Researcher: The target is a LysR substrate-binding domain-containing protein from Adlercreutzia: MLLVGGHEVVPGVIGSAAAAVLGIEGEAPASYNSLNDTNYLEQLVEGDADILLAYAELDKLDNLGLAYIPLIRSPFVAMVSMDSPLASMKSVTMDDLRSYRFVKFADGYSLSGWTNIERVCQEHGYTPRTRAVLGRTYMNYCAIPLGVEDVMILQASMPQLRYLSDFSRVTVLPVTDDDAAFRLYAIYKKDNYERVRPALDAYTRARKIILNHGKSGTLVDSE

The starting design is a 91-residue minibinder: MIEVKIEKESSQREKMILAQMFYNILKEMAVDIELEKESGIINVDAEEDRVEDVIDKVIDIHGVITSLDLIVTVTDGDKIIILDKDGIFIN

Co-folded model of the target and the binder:
Amino acid sequence: MLLVGGHEVVPGVIGSAAAAVLGIEGEAPASYNSLNDTNYLEQLVEGDADILLAYAELDKLDNLGLAYIPLIRSPFVAMVSMDSPLASMKSVTMDDLRSYRFVKFADGYSLSGWTNIERVCQEHGYTPRTRAVLGRTYMNYCAIPLGVEDVMILQASMPQLRYLSDFSRVTVLPVTDDDAAFRLYAIYKKDNYERVRPALDAYTRARKIILNHGKSGTLVDSE
Amino acid sequence: MIEVKIEKESSQREKMILAQMFYNILKEMAVDIELEKESGIINVDAEEDRVEDVIDKVIDIHGVITSLDLIVTVTDGDKIIILDKDGIFIN
């Protein structure tokens, strides 16, 4: 059974594609279930799931006896007001953002989303100053009020980026630092490898079907 | 009744996998759903107040997929939405 949590479409697409690969090409069908909860790693450890698709930090996984395969690297992009000094730039670095206020949802990103952004800031020598906004749906991106000192970090893989500039007065800029990325993993218990191995192989094939290699702003396997 | 048609001329096998993937996601939103695997056609029966949610989900799924030769066509009565590498076209 495959379990995916949070508001992200990407884990659901990868998981459902892997299930489709197994159902067409494999010996046994796999199930994909979307989870709506906040305790993703605990559910994996307790055996409620065999595989978790999540954005995670690797050092936390090792402490829990968990293994992983990488699926997707999604670079940061910076959403800023059209009135921001940054709006005229072609791209930004994490250092360019240090003096800006990072906008986040009040209930936060998924467990891994905001924590990953904050950690990258800290690795670049600062703790981000923040502002919380209320919102839980993708359409709220068009309504987020950004001041000239505000930035919101988004995933390059977000489907809404295709349409964001049509509906709001913001500019979206690539963040060029190599460590400024979200990384999606398929996570499993080390001692469960033999049971989950066929599904892990299916994720590799599913990733190839969904992703074009090297496309700008797309999901790219970081080898 | 919403029709979702998956087209991928470069690979029939990949078309069938993608159609099955859309079916797997959309079936949780449907009163009834039917997949014609080889043609890549999915027929989705959804409650009237959920029709826009189904269409939005198809758009979201397409947005994740970066295949250049994938075309997804959604038909809801007279309304036709085409999703391709360049974006969204609505009749």

Where do they meet?

Modeller: Two binder helices and a loop cover a largely hydrophobic target surface including V9, V13, V21, I209 and I210, with E25 and R205 alongside. All structures and binding changes here are computed, not measured.

Researcher: The first candidate makes binder substitutions I61W and G63W. In helix 2, I61 rests on target V13 and G63 grazes target P159.

Modeller: Predicted affinity falls sharply, and no reliable pose emerges. Two tryptophans may be too bulky here.

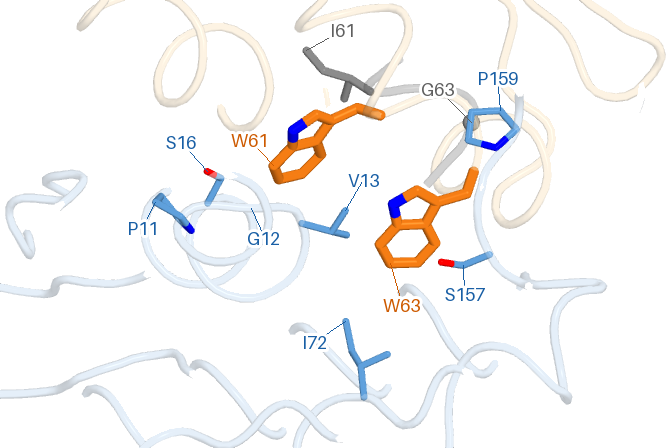
I61W and G63W near target V13, S16 and P159, with old side chains gray, new ones orange and target residues blue. Throughout, dashed lines are the polar contacts of just the one model drawn; a bond that most other predictions lack is treated as absent in the text.

Researcher: What about L18Y with L68F? L18, in helix 1, contacts target I209, while loop residue L68 brushes target N212 and K215.

Modeller: Predicted affinity is lower, with the binder's placement uncertain. The rings may fit less easily than the leucines.

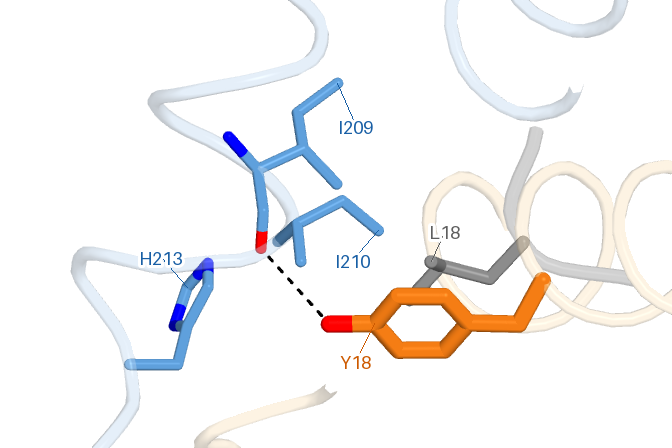
L18Y beside target I209, I210 and H213.

Researcher: And I17W with V64E? I17, in helix 1, meets target V21, I24 and I209; V64, in helix 2, meets target V9, V10 and V13.

Modeller: The pair is predicted to be strongly deleterious, and the pose is unresolved. Crowding at 17 or burying a charge at 64 could be responsible.

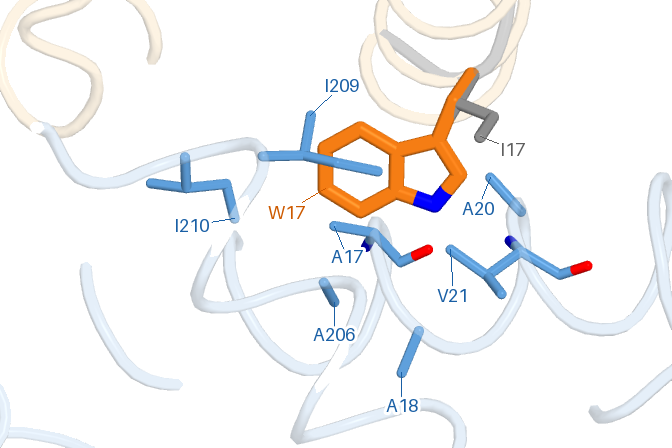
I17W laid onto the earlier pose, near target A20, V21 and I209.

Researcher: I17S changes that same isoleucine, and comes with D60F. D60, in helix 2, touches target V9.

Modeller: Predicted affinity drops steeply, without a dependable pose. Serine probably gives up hydrophobic packing, though the phenylalanine may also contribute.

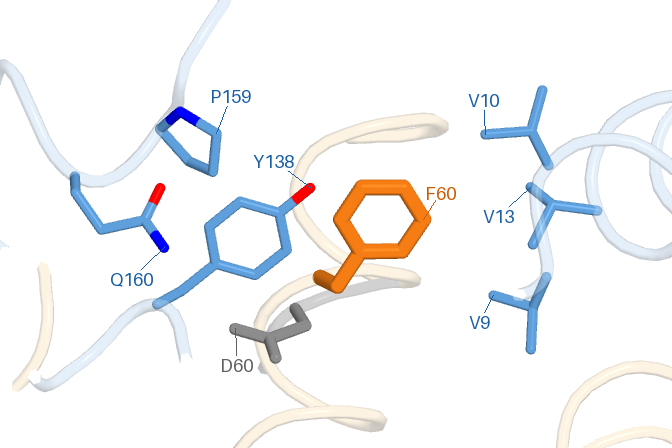
D60F near target V9, Y138 and P159.

Researcher: What if D60G accompanies I25V? I25, in helix 1, lies against target V13 and S16.

Modeller: Predicted affinity falls. The new contacts are uncertain, but both substitutions remove packing surface, and glycine may loosen the helix.

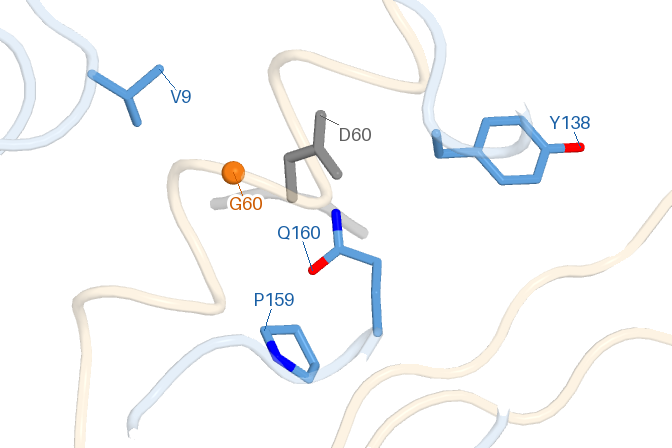
D60G near target V9, P159 and Q160.

Researcher: And I25S with S67T? Loop residue S67 only skims target I210 and N212.

Modeller: That is predicted to be deleterious, with no settled placement. Both candidates that shrink residue 25 lose ground, suggesting its bulk matters, though neither isolates it.

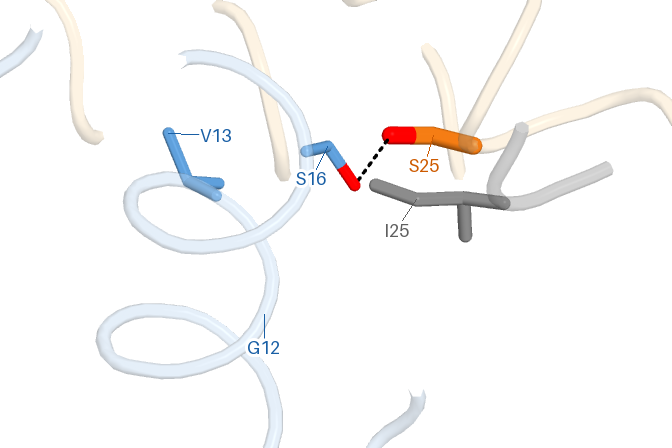
I25S beside target G12, V13 and S16.

Researcher: How about E14R with I61Y? E14, in helix 1, leans on target I209, and I61 on target V13.

Modeller: Predicted affinity is much lower, and no trustworthy pose results. Arginine might repel target R205, while tyrosine, like tryptophan, may overfill position 61.

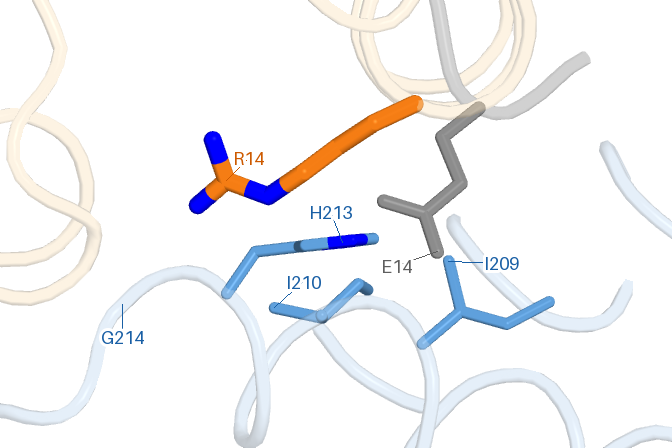
E14R near target I209, I210 and H213.

Researcher: L18N replaces the leucine against target I209. With it comes E28A, where helix 1 lightly touches target Y32.

Modeller: Predicted affinity falls a long way. The pose is unclear, but asparagine would plausibly be a poor partner for a hydrophobic side chain.

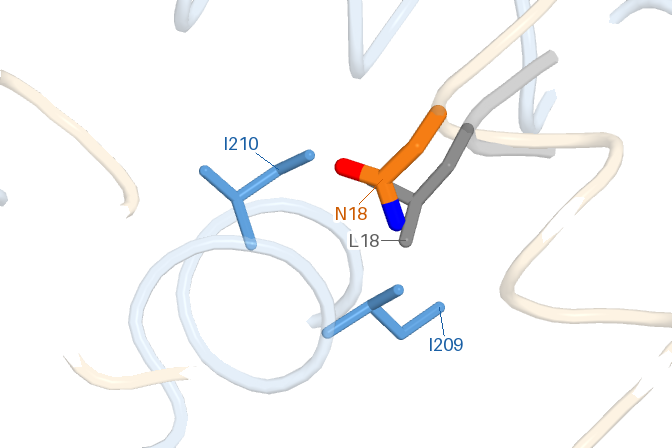
L18N beside target I209 and I210.

Researcher: What of M21L with G63S? M21, in helix 1, spans target V13, S16 and A17; G63 lies by target P159.

Modeller: This is predicted to be deleterious, so the starting sequence remains the best design so far. No clear pose forms. Branched leucine may lack methionine's reach, or serine may crowd position 63.

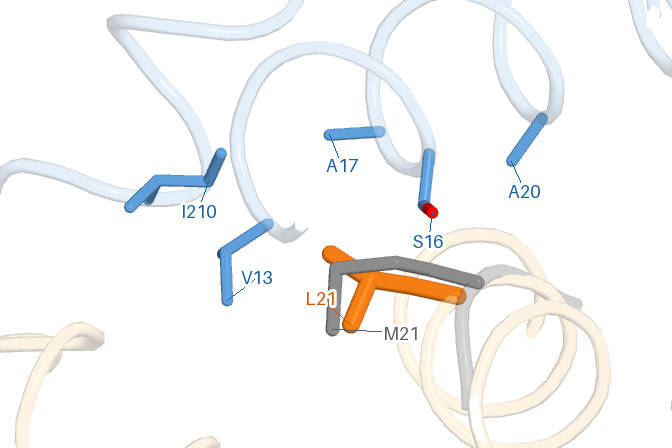
M21L among target V13, S16 and A17.

Researcher: And R13E with I90E? R13, in helix 1, forms a salt bridge with target E25 but sits near target R205. I90, in strand 6, has no steady target contact.

Modeller: Predicted affinity rises sharply, and both substitutions are carried forward. Binder E13 now bridges to target R205, while binder T66 loses its contact with target T218. Relieving repulsion between the arginines is a likely reason, although I90E's share is unknown.

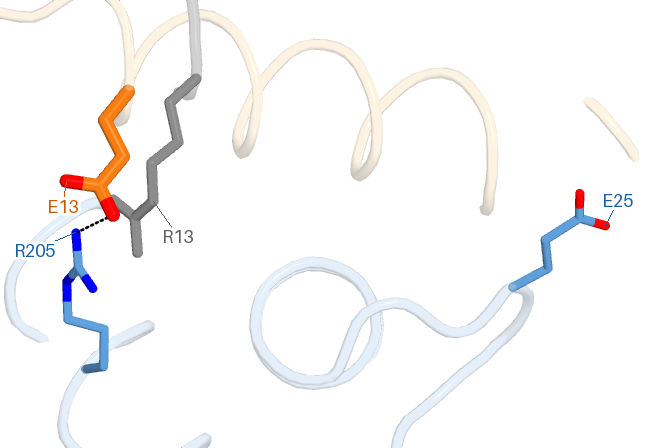
R13E with target E25 and R205.

Researcher: From that design, what do K27E and I65M do? K27, in helix 1, has a salt bridge to target E25, and loop residue I65 contacts target I210.

Modeller: They are predicted to be highly deleterious, leaving the placement in doubt. Glutamate could repel target E25, and methionine may fit the loop less well.

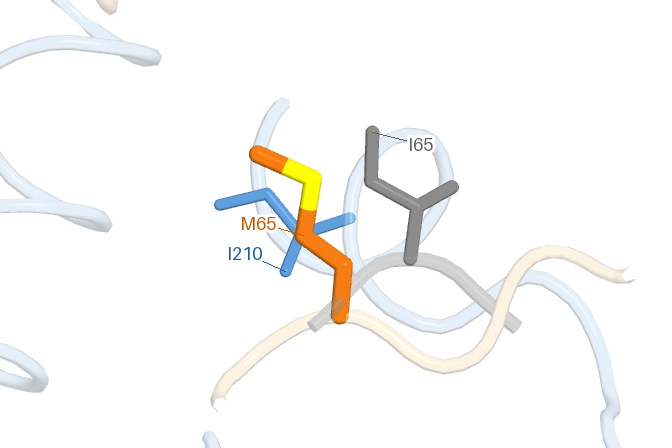
I65M beside target I210.

Researcher: And Q20Y with D60Y? Q20, in helix 1, touches target A20; D60 now touches target V9 and P159.

Modeller: Predicted affinity is far lower. Binder Y20 reaches target A20, G23 and I24, and Y60 keeps the aspartate's partners. However, binder I25 loses target V13, and binder V64 loses target V10. The rings may gain their contacts by prying neighbouring ones apart.

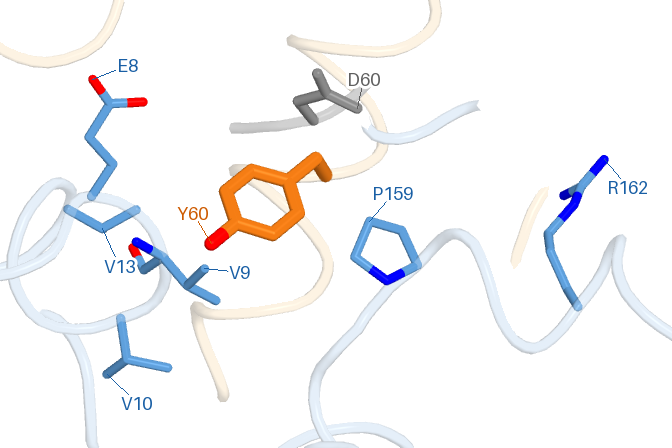
D60Y near target V9, V10 and P159.

Researcher: What about E13L with D84N? E13 holds the salt bridge to target R205, while D84, in strand 5, makes no lasting target contact.

Modeller: Predicted affinity is higher, making this the best design so far. Binder L13 only grazes target I24 and E25, so the contacts don't explain the gain. Leucine may favor the helix and avoid the cost of stripping water from a charge, but D84N could also matter.

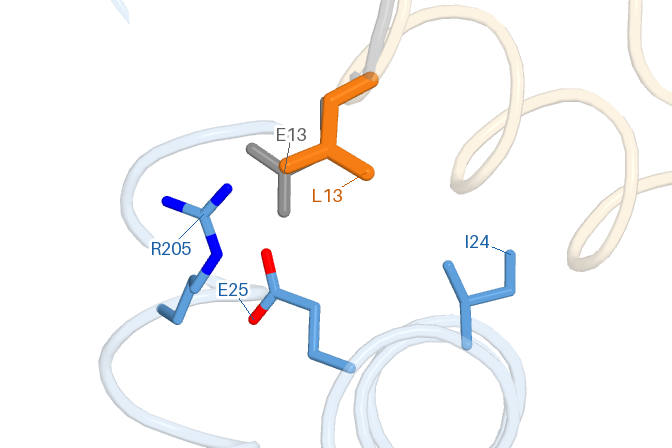
E13L, with the old binder laid onto the new pose, near target I24, E25 and R205.

Researcher: And I17Y with D60W? I17 still meets target V21, I24 and I209. D60 now rests against target Y138 and hydrogen-bonds to its backbone.

Modeller: Predicted affinity plunges, and the pose cannot be assigned reliably. Large rings probably fit poorly at one or both positions.

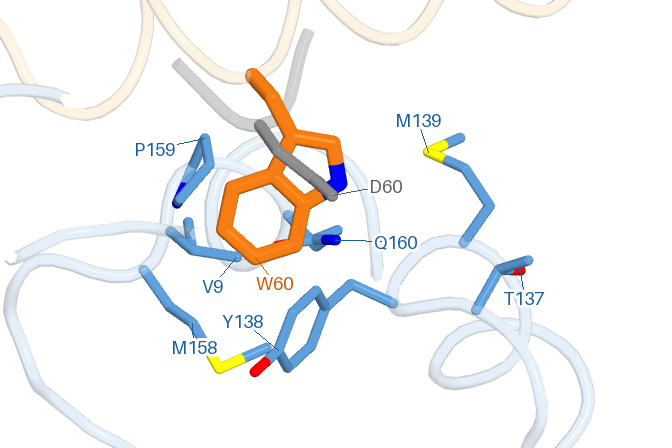
D60W near target V9, Y138 and P159.

Researcher: What happens with T66K and L68E in the loop? T66 hydrogen-bonds to the backbone of target I210 through both its backbone and its side chain. L68 brushes target N212.

Modeller: The pair is predicted to be beneficial, and both are kept. Binder K66 retains the backbone bond and adds packing against target L211; E68 has no steady partner. Binder L13 and I17 settle against target E25, and binder E14 gains a salt bridge with target R205. Better seating of helix 1 may contribute, though neither substitution can be credited alone.

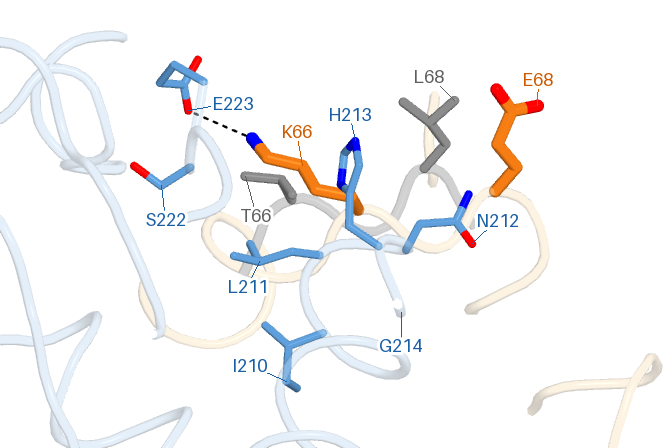
T66K and L68E near target I210, L211 and N212.

Researcher: And L13E with K66R? L13 lies against target E25, while K66 engages target I210 and L211.

Modeller: Predicted affinity falls greatly. Binder E13 regains its bridge to target R205, and R66 keeps the lysine's contacts while adding hydrogen bonds to target S157 and S216. Yet the pose shifts: binder E14 loses its bridge, and binder I17 loses target I24 and E25. The new bonds may not repay those losses, and the adjacent glutamates may compete for one arginine.

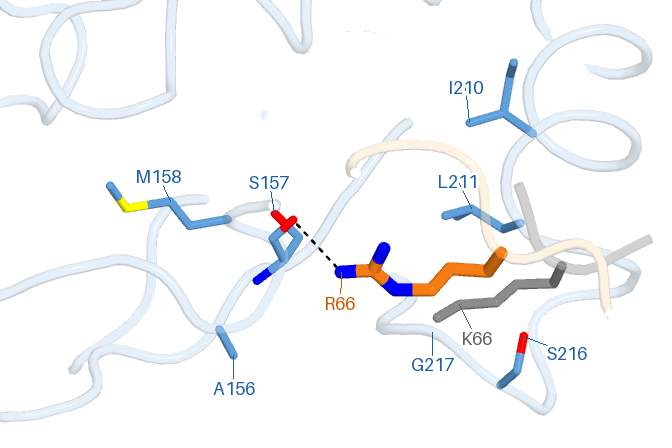
K66R near target S157, I210, L211 and S216.

Researcher: Which design is best overall?

Modeller: The one carrying R13L, T66K, L68E, D84N and I90E. Its modelled interface is confident, and its predicted affinity is far above the start: MIEVKIEKESSQLEKMILAQMFYNILKEMAVDIELEKESGIINVDAEEDRVEDVIDKVIDIHGVIKSEDLIVTVTDGDKIIILNKDGIFEN

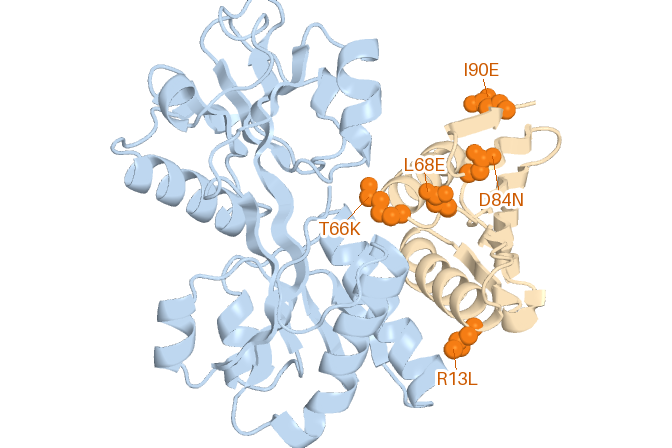
The final complex, with the target pale blue, the binder pale orange and side chains that differ from the start as orange spheres.

Researcher: What does this target want from a binder?

Modeller: The predictions favor medium-sized hydrophobic side chains at the core. Binder I17 and L18 meet target I209, binder M21, I25, I61 and V64 gather around target V13, and binder I65 rests on target I210. Beside them, binder K66 supplies a backbone hydrogen bond to target I210 and a long side chain against target L211. Near target R205, the favored arrangement is uncharged leucine at binder position 13 and glutamate at 14.

Because substitutions come in pairs, individual effects remain inferences. Still, the predictions argue against aromatic rings at binder positions 17, 18, 20, 60 and 61, smaller or polar replacements in the core, positive charge near target R205, and extra contacts that displace existing packing.